Scientist: The target is a DUF222 domain-containing protein from Kutzneria sp. CA-103260, possibly just one domain: MEPSGAIVDLLLGANVATLTEEQKLTALVLVHRAIASLHHVRLSLLHEVEDTAEIAMAIHEPEQSMVHQKHRSAMLDRLPRMAELLRRGEIDLRRMETVDDRVVHLAKPELVTQVENALVDLAPSLTRTQLARRTTKAVAEADPLGYDQRRLKAQCR

The starting 67-residue minibinder is: KNLPELFIEILRYLAELASLFAGFVSAELAGDHEAADEAARQMEEVSRRLQEVAAEYRRVEAEEARQ

Structure prediction before any mutation:
Amino acid sequence: MEPSGAIVDLLLGANVATLTEEQKLTALVLVHRAIASLHHVRLSLLHEVEDTAEIAMAIHEPEQSMVHQKHRSAMLDRLPRMAELLRRGEIDLRRMETVDDRVVHLAKPELVTQVENALVDLAPSLTRTQLARRTTKAVAEADPLGYDQRRLKAQCR
Amino acid sequence: KNLPELFIEILRYLAELASLFAGFVSAELAGDHEAADEAARQMEEVSRRLQEVAAEYRRVEAEEARQ
């Protein structure tokens, strides 16, 4: 029997109903971290893939979805410290996307770096909503002129 | 250790393997072969430990089935 096959069989046969509530929570956290690390692998591969149609066909996803995910993969380069957290499973994909959504409009890479540096130590302990708020604050501090212009537009409407 | 505790250990090693694999892929794509080799070595060690925990799980599982 192949050693990797033996582990797969064990996982498939495991009776999760016998776990205590604390053990179920720990198991969910560990699975959540593993999924985050695998999302880092997936984005890294999508960043390198040229033929999104071929990949979409192979994994049975709409090509439009693969194109969007490939475009998203650039966030690994924009936010290298957050990408390291994702690789380690310390933040999840949705939290990293929340940060990226709020920095993509900044014209200067050093402003993105400033925002990332303000967030990276806190991000693992924040919910997605909390991280969104902290990111907005950090962007306003890094680019106060752009923040004021967006606020002025909202007031005129 | 009982079956639930061993199962949690297996998941912990699997999460570590996923993180190391992500590091290996990143190193390979960057052309950093020294880092890739180190990640691969660490993956082999974690895999060895995972196999040991899996073997203990099966031993305990068989023992419990006889009772």

Where do they meet?

Colleague: Binder helix 1 runs along a mostly helical target surface, from the nonpolar L10, V16 and L19, past L30 and V41, to E48 and R87. Helix 2 covers target A6, I7 and L10. Nothing here is measured; all structures and binding effects are a model's predictions.

Scientist: The opening round mutates the binder with V25→T and A54→S. V25, in helix 1, grazes target V41 and S44; A54, in helix 2, grazes target I7 and L10. Is the target bound less tightly?

Colleague: Yes, predicted binding weakens, and no reliable pose emerges. Both mutations put hydroxyls near nonpolar surface, which may be costly. The starting design remains the current lead.

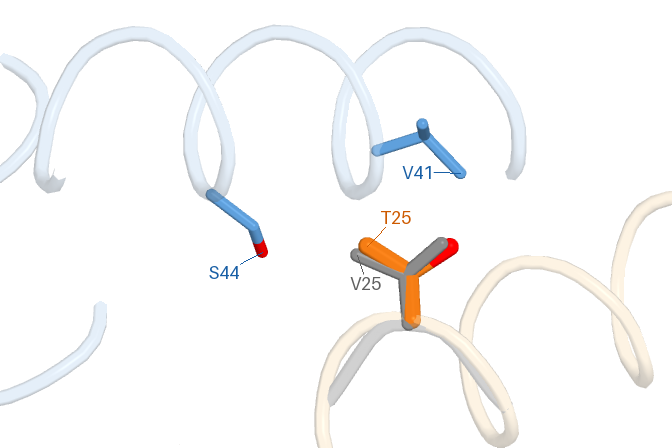
V25→T near target V41 and S44, with the old side chain gray, the new orange and target residues blue. The close-ups each come from a single predicted structure, whose polar contacts are dashed; only those that persist from model to model count as bonds in the text.

Scientist: In helix 1, S19 hydrogen-bonds to target R87 through backbone and side chain, and L29 contacts target S44 and E48. Are S19→A and L29→F tolerated?

Colleague: Yes, predicted affinity even improves, so both are kept. A19 retains the backbone bond, while F29 also reaches target L45. The ring's extra coverage may help, though the mutations aren't separated.

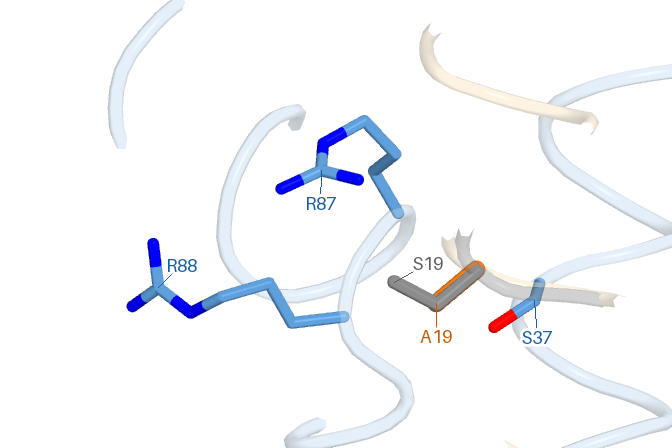
S19→A with target S37, R87 and R88.

Scientist: P4, starting helix 1, brushes target T18, L19 and Q23. What's the verdict on P4→G with A54→V, beside target I7 and L10?

Colleague: Indifferent: predicted binding hardly changes, and neither is kept. V54 settles against target L10, but binder L14 loses target L11, perhaps offsetting that.

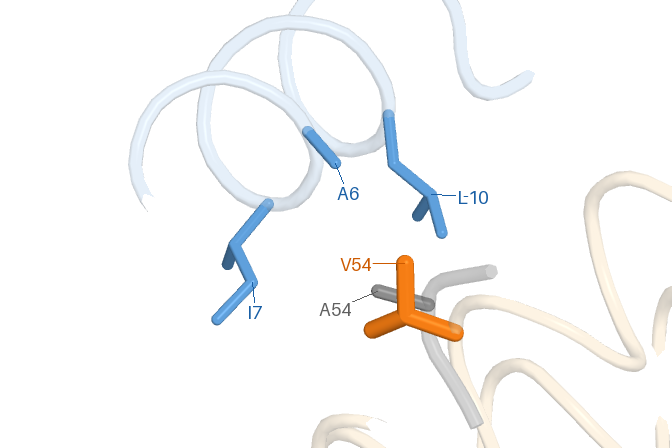
A54→V with target A6, I7 and L10.

Scientist: R58, in helix 2, hydrogen-bonds to target A6's backbone and touches target L10. Does R58→Y raise, lower or preserve binding?

Colleague: It preserves predicted binding, so the current lead stands. Tyrosine contacts both residues and bonds to both backbones, without evident benefit.

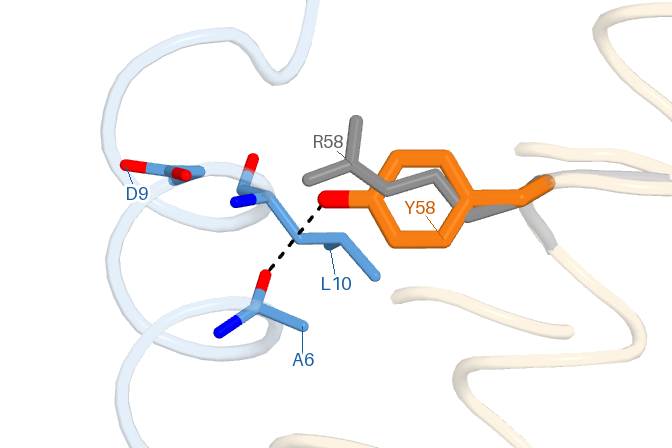
R58→Y with target A6, D9 and L10.

Scientist: In helix 1, F7 lies against target L11, A14, V16 and L19, and binder L11 against target A27 and L30. Can I order F7→M with L11→R without losing binding?

Colleague: No, predicted binding drops sharply, with no trustworthy pose. Burying a charge in this greasy patch is a plausible cause, but losing the ring could matter too.

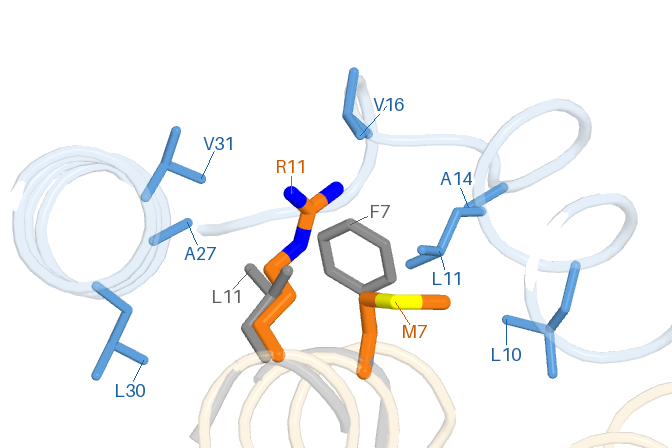
F7→M and L11→R laid onto the earlier pose, with target L10, L11, V16, A27 and L30.

Scientist: A39 and A40, in helix 2, have no persistent target contacts. Say we introduce A39→F and A40→S: gain, loss or no change?

Colleague: A predicted gain, and both join the current lead. F39 reaches target R87, while S40 stays uninvolved. Aromatic rings pair well with arginine, a possible explanation, though F39 isn't tested alone.

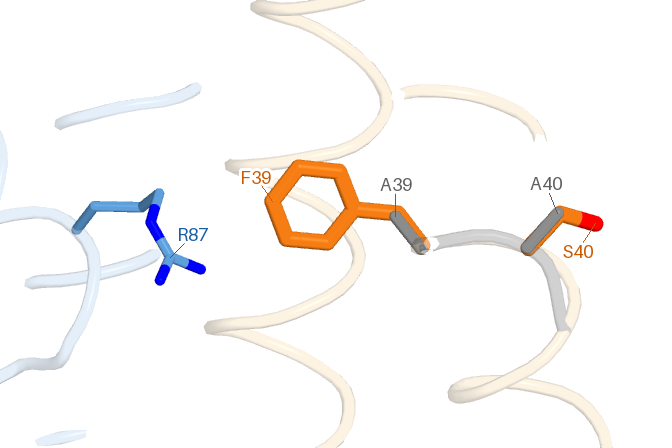
A39→F and A40→S with target R87.

Scientist: R48, also in helix 2, makes no steady contact either. Does R48→E loosen binding?

Colleague: No, predicted binding is about equal, and it isn't kept. Binder A19 picks up target R88, but E48 stays clear of the target, probably making its charge unimportant.

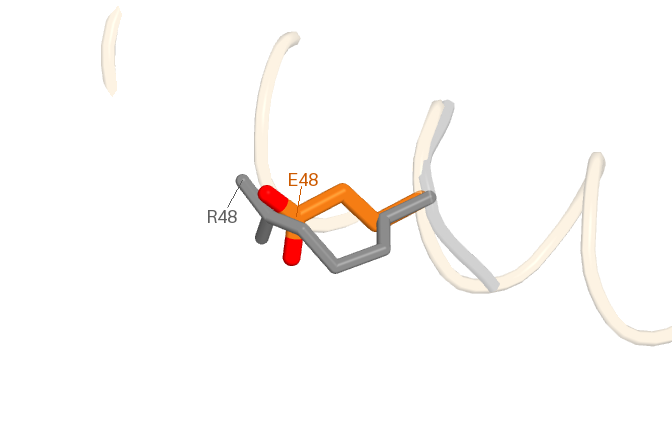
R48→E, with no target residue close enough to draw.

Scientist: A19 bonds to target R87 through its backbone, and R58 engages target A6 and L10. Are A19→F and R58→K tolerated?

Colleague: No, predicted affinity falls, so both are dropped. F19 adds packing against target R87 and R88, but K58 disengages. Losing that anchor may outweigh the added surface.

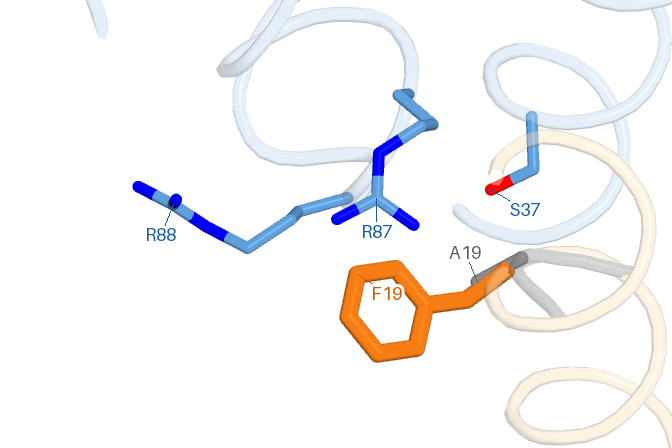
A19→F with target S37, R87 and R88.

Scientist: In helix 2, L50 rests on target I7, and Y57 on target L10. What's the verdict on L50→I with Y57→V?

Colleague: Unfavorable: weaker predicted binding. Both keep their partners, but valine offers less surface, and these beta-branched replacements generally suit helices less well. Either could contribute.

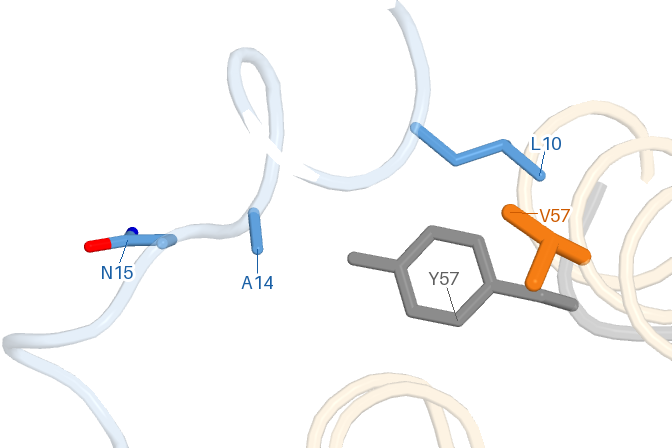
Y57→V with target L10, A14 and N15.

Scientist: F21, in helix 1, touches target V41. Does F21→M raise, lower or preserve binding?

Colleague: It raises predicted binding and enters the current lead. M21 still meets target V41, and binder A19 gains target R88. Flexible methionine may fit better than a rigid ring.

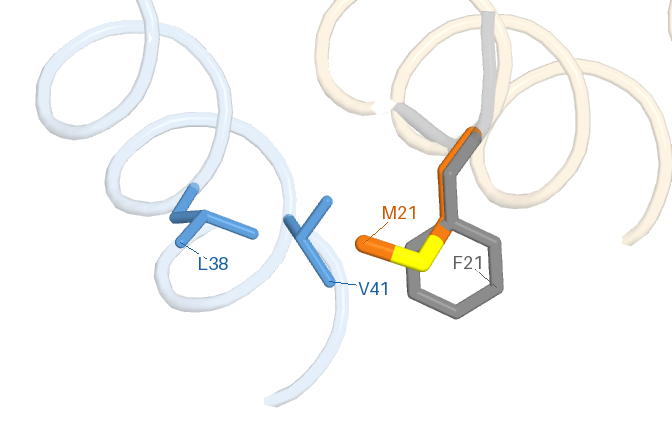
F21→M with target L38 and V41.

Scientist: Binder L14, in helix 1, contacts target I7 and L11. Is L14→F safe to order?

Colleague: Yes, predicted binding holds steady, though it isn't adopted. The ring keeps target L11 and swaps I7 for A34, apparently an even trade.

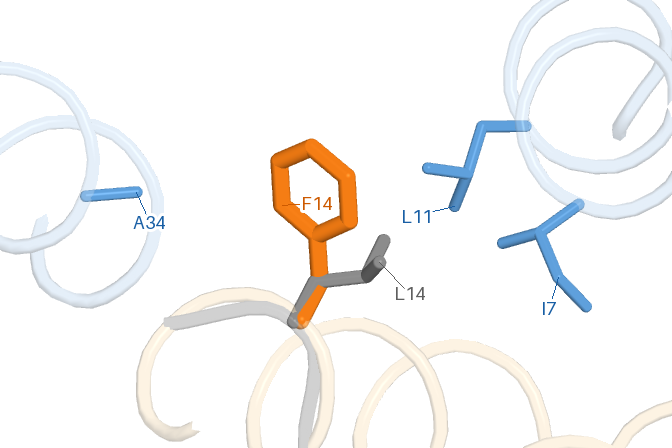
L14→F with target I7, L11 and A34.

Scientist: A22, in helix 1, nestles against target H40 and R87, while R58 holds target A6 and L10. With A22→D and R58→W, gain, loss or no change?

Colleague: A large predicted loss, without a dependable pose. Aspartate might be too big and polar there, or tryptophan too bulky; this round can't distinguish them.

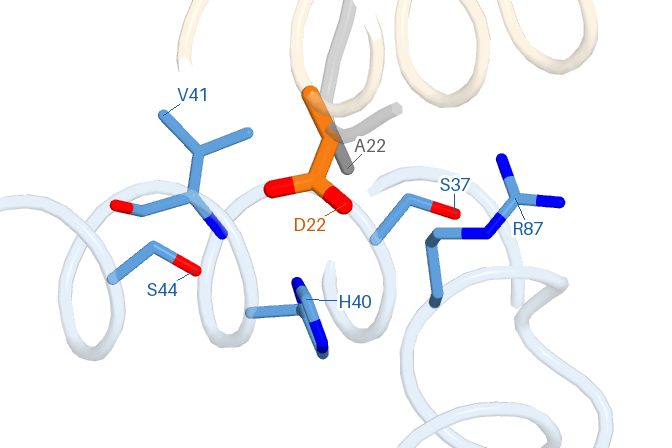
A22→D with target S37, H40, V41, S44 and R87.

Scientist: P4 now rests on target T18, and Y57 on target L10. Do P4→S and Y57→N weaken binding?

Colleague: Yes, greatly, in the prediction. S4 hydrogen-bonds to target T18 and N57 still touches target L10, but binder L14 loses target I7. Small, polar asparagine probably covers leucine poorly, though serine may share the blame.

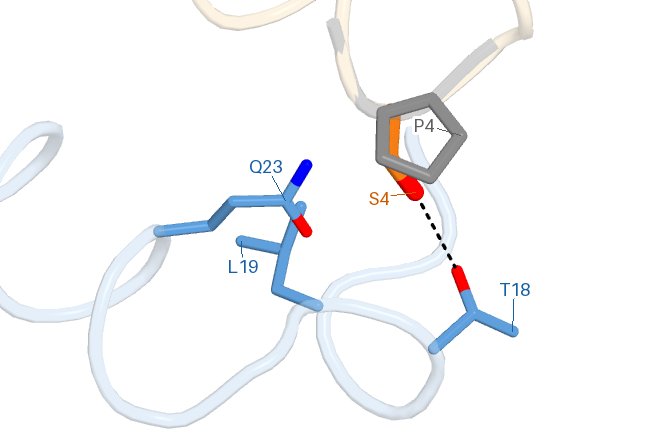
P4→S with target T18, L19 and Q23.

Scientist: Is P4→H, at that same contact with target T18, tolerated?

Colleague: No, predicted affinity declines. Histidine hydrogen-bonds to target T18 and Q23 and contacts L19, while binder A19 loses target R88 and binder Q51 loses target P3. More local contacts evidently don't guarantee improvement.

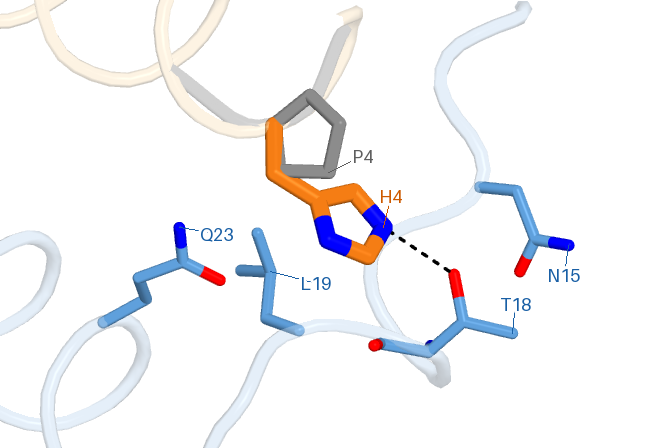
P4→H with target N15, T18, L19 and Q23.

Scientist: Binder I10, in helix 1, touches target L10, as does R58, which also bonds to target A6. What's the verdict on I10→V with R58→Y?

Colleague: Favorable: stronger predicted binding, and both are kept. V10 retains target L10, and Y58 again bonds to the target's A6 and L10 backbones. R58→Y alone was neutral on an earlier lead, so the smaller valine, the pairing or the changed background may be responsible.

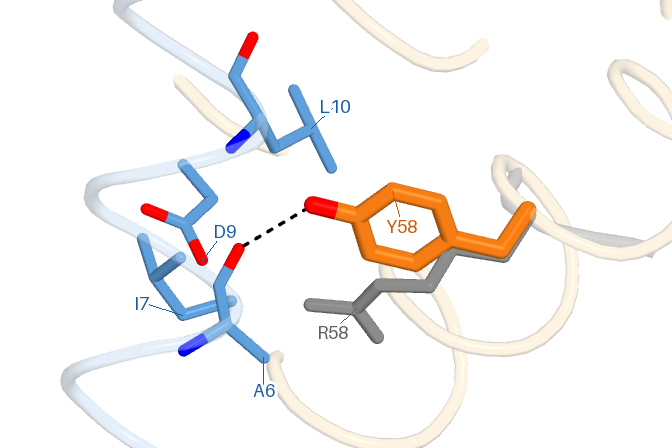
R58→Y with target A6, I7, D9 and L10.

Scientist: Consider A22→D alone, where alanine meets target H40 and R87. Does binding rise, fall or hold?

Colleague: Predicted binding falls steeply, again with no credible pose. Aspartate is therefore damaging by itself. Despite the nearby arginine, this spot probably lacks room for a carboxylate and its surrounding water.

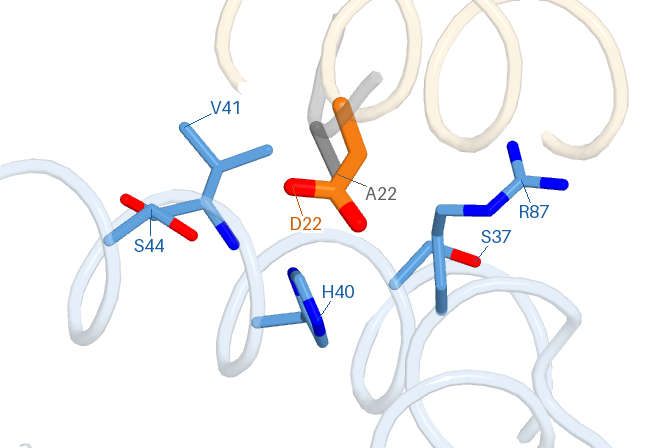
A22→D with target S37, H40, V41, S44 and R87.

Scientist: Y57 still covers target L10. Can I order Y57→K without worry?

Colleague: No, predicted binding drops drastically. Lysine touches target L10, but neighboring Y58 loses its backbone bonds and its contact with that leucine. The ring at 57 may both cover the target and brace Y58.

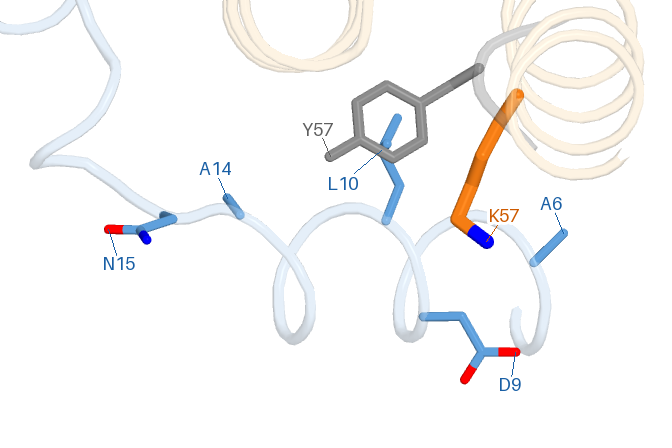
Y57→K with target A6, D9, L10, A14 and N15.

Scientist: Say we put P4→H into the current lead, where proline still touches target T18. Gain, loss or no change?

Colleague: A predicted loss again, despite the same bonds to target T18 and Q23. The contacts don't explain it.

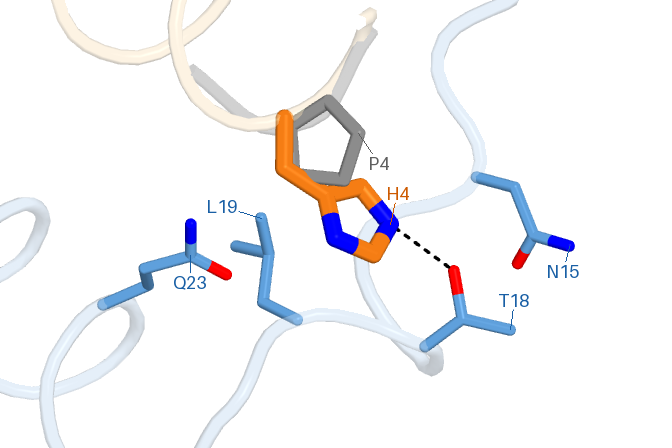
P4→H with target N15, T18, L19 and Q23.

Scientist: Which design comes out best?

Colleague: The one carrying I10→V, S19→A, F21→M, L29→F, A39→F, A40→S and R58→Y. Its predicted binding is far better than the start's, with a confidently modelled interface: KNLPELFIEVLRYLAELAALMAGFVSAEFAGDHEAADEFSRQMEEVSRRLQEVAAEYYRVEAEEARQ

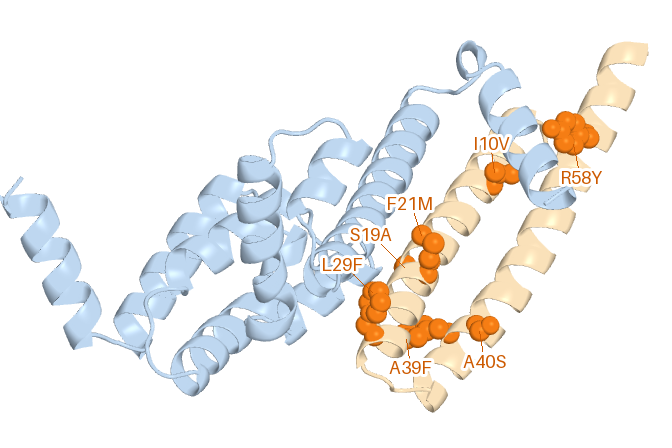
The final complex, with target pale blue, binder pale orange and changed side chains as orange spheres.

Scientist: So what does this target want?

Colleague: The predictions favor nonpolar coverage along helix 1: binder F7 on target A14, V16 and L19, binder L11 on target A27 and L30, and leucine or phenylalanine at 14. They favor small alanine at 22, methionine over phenylalanine at 21, and proline over histidine at 4.

In helix 2, they favor Y57 over target L10, with Y58 bonding to the target backbone alongside. F29 by target L45 and F39 by target R87 look useful, although each arrives with another mutation.

Above all, they argue against aspartate at 22 and lysine at 57. On evidence from paired mutations only, they also discourage arginine at 11, small residues at 57, and hydroxyls at 25 and 54.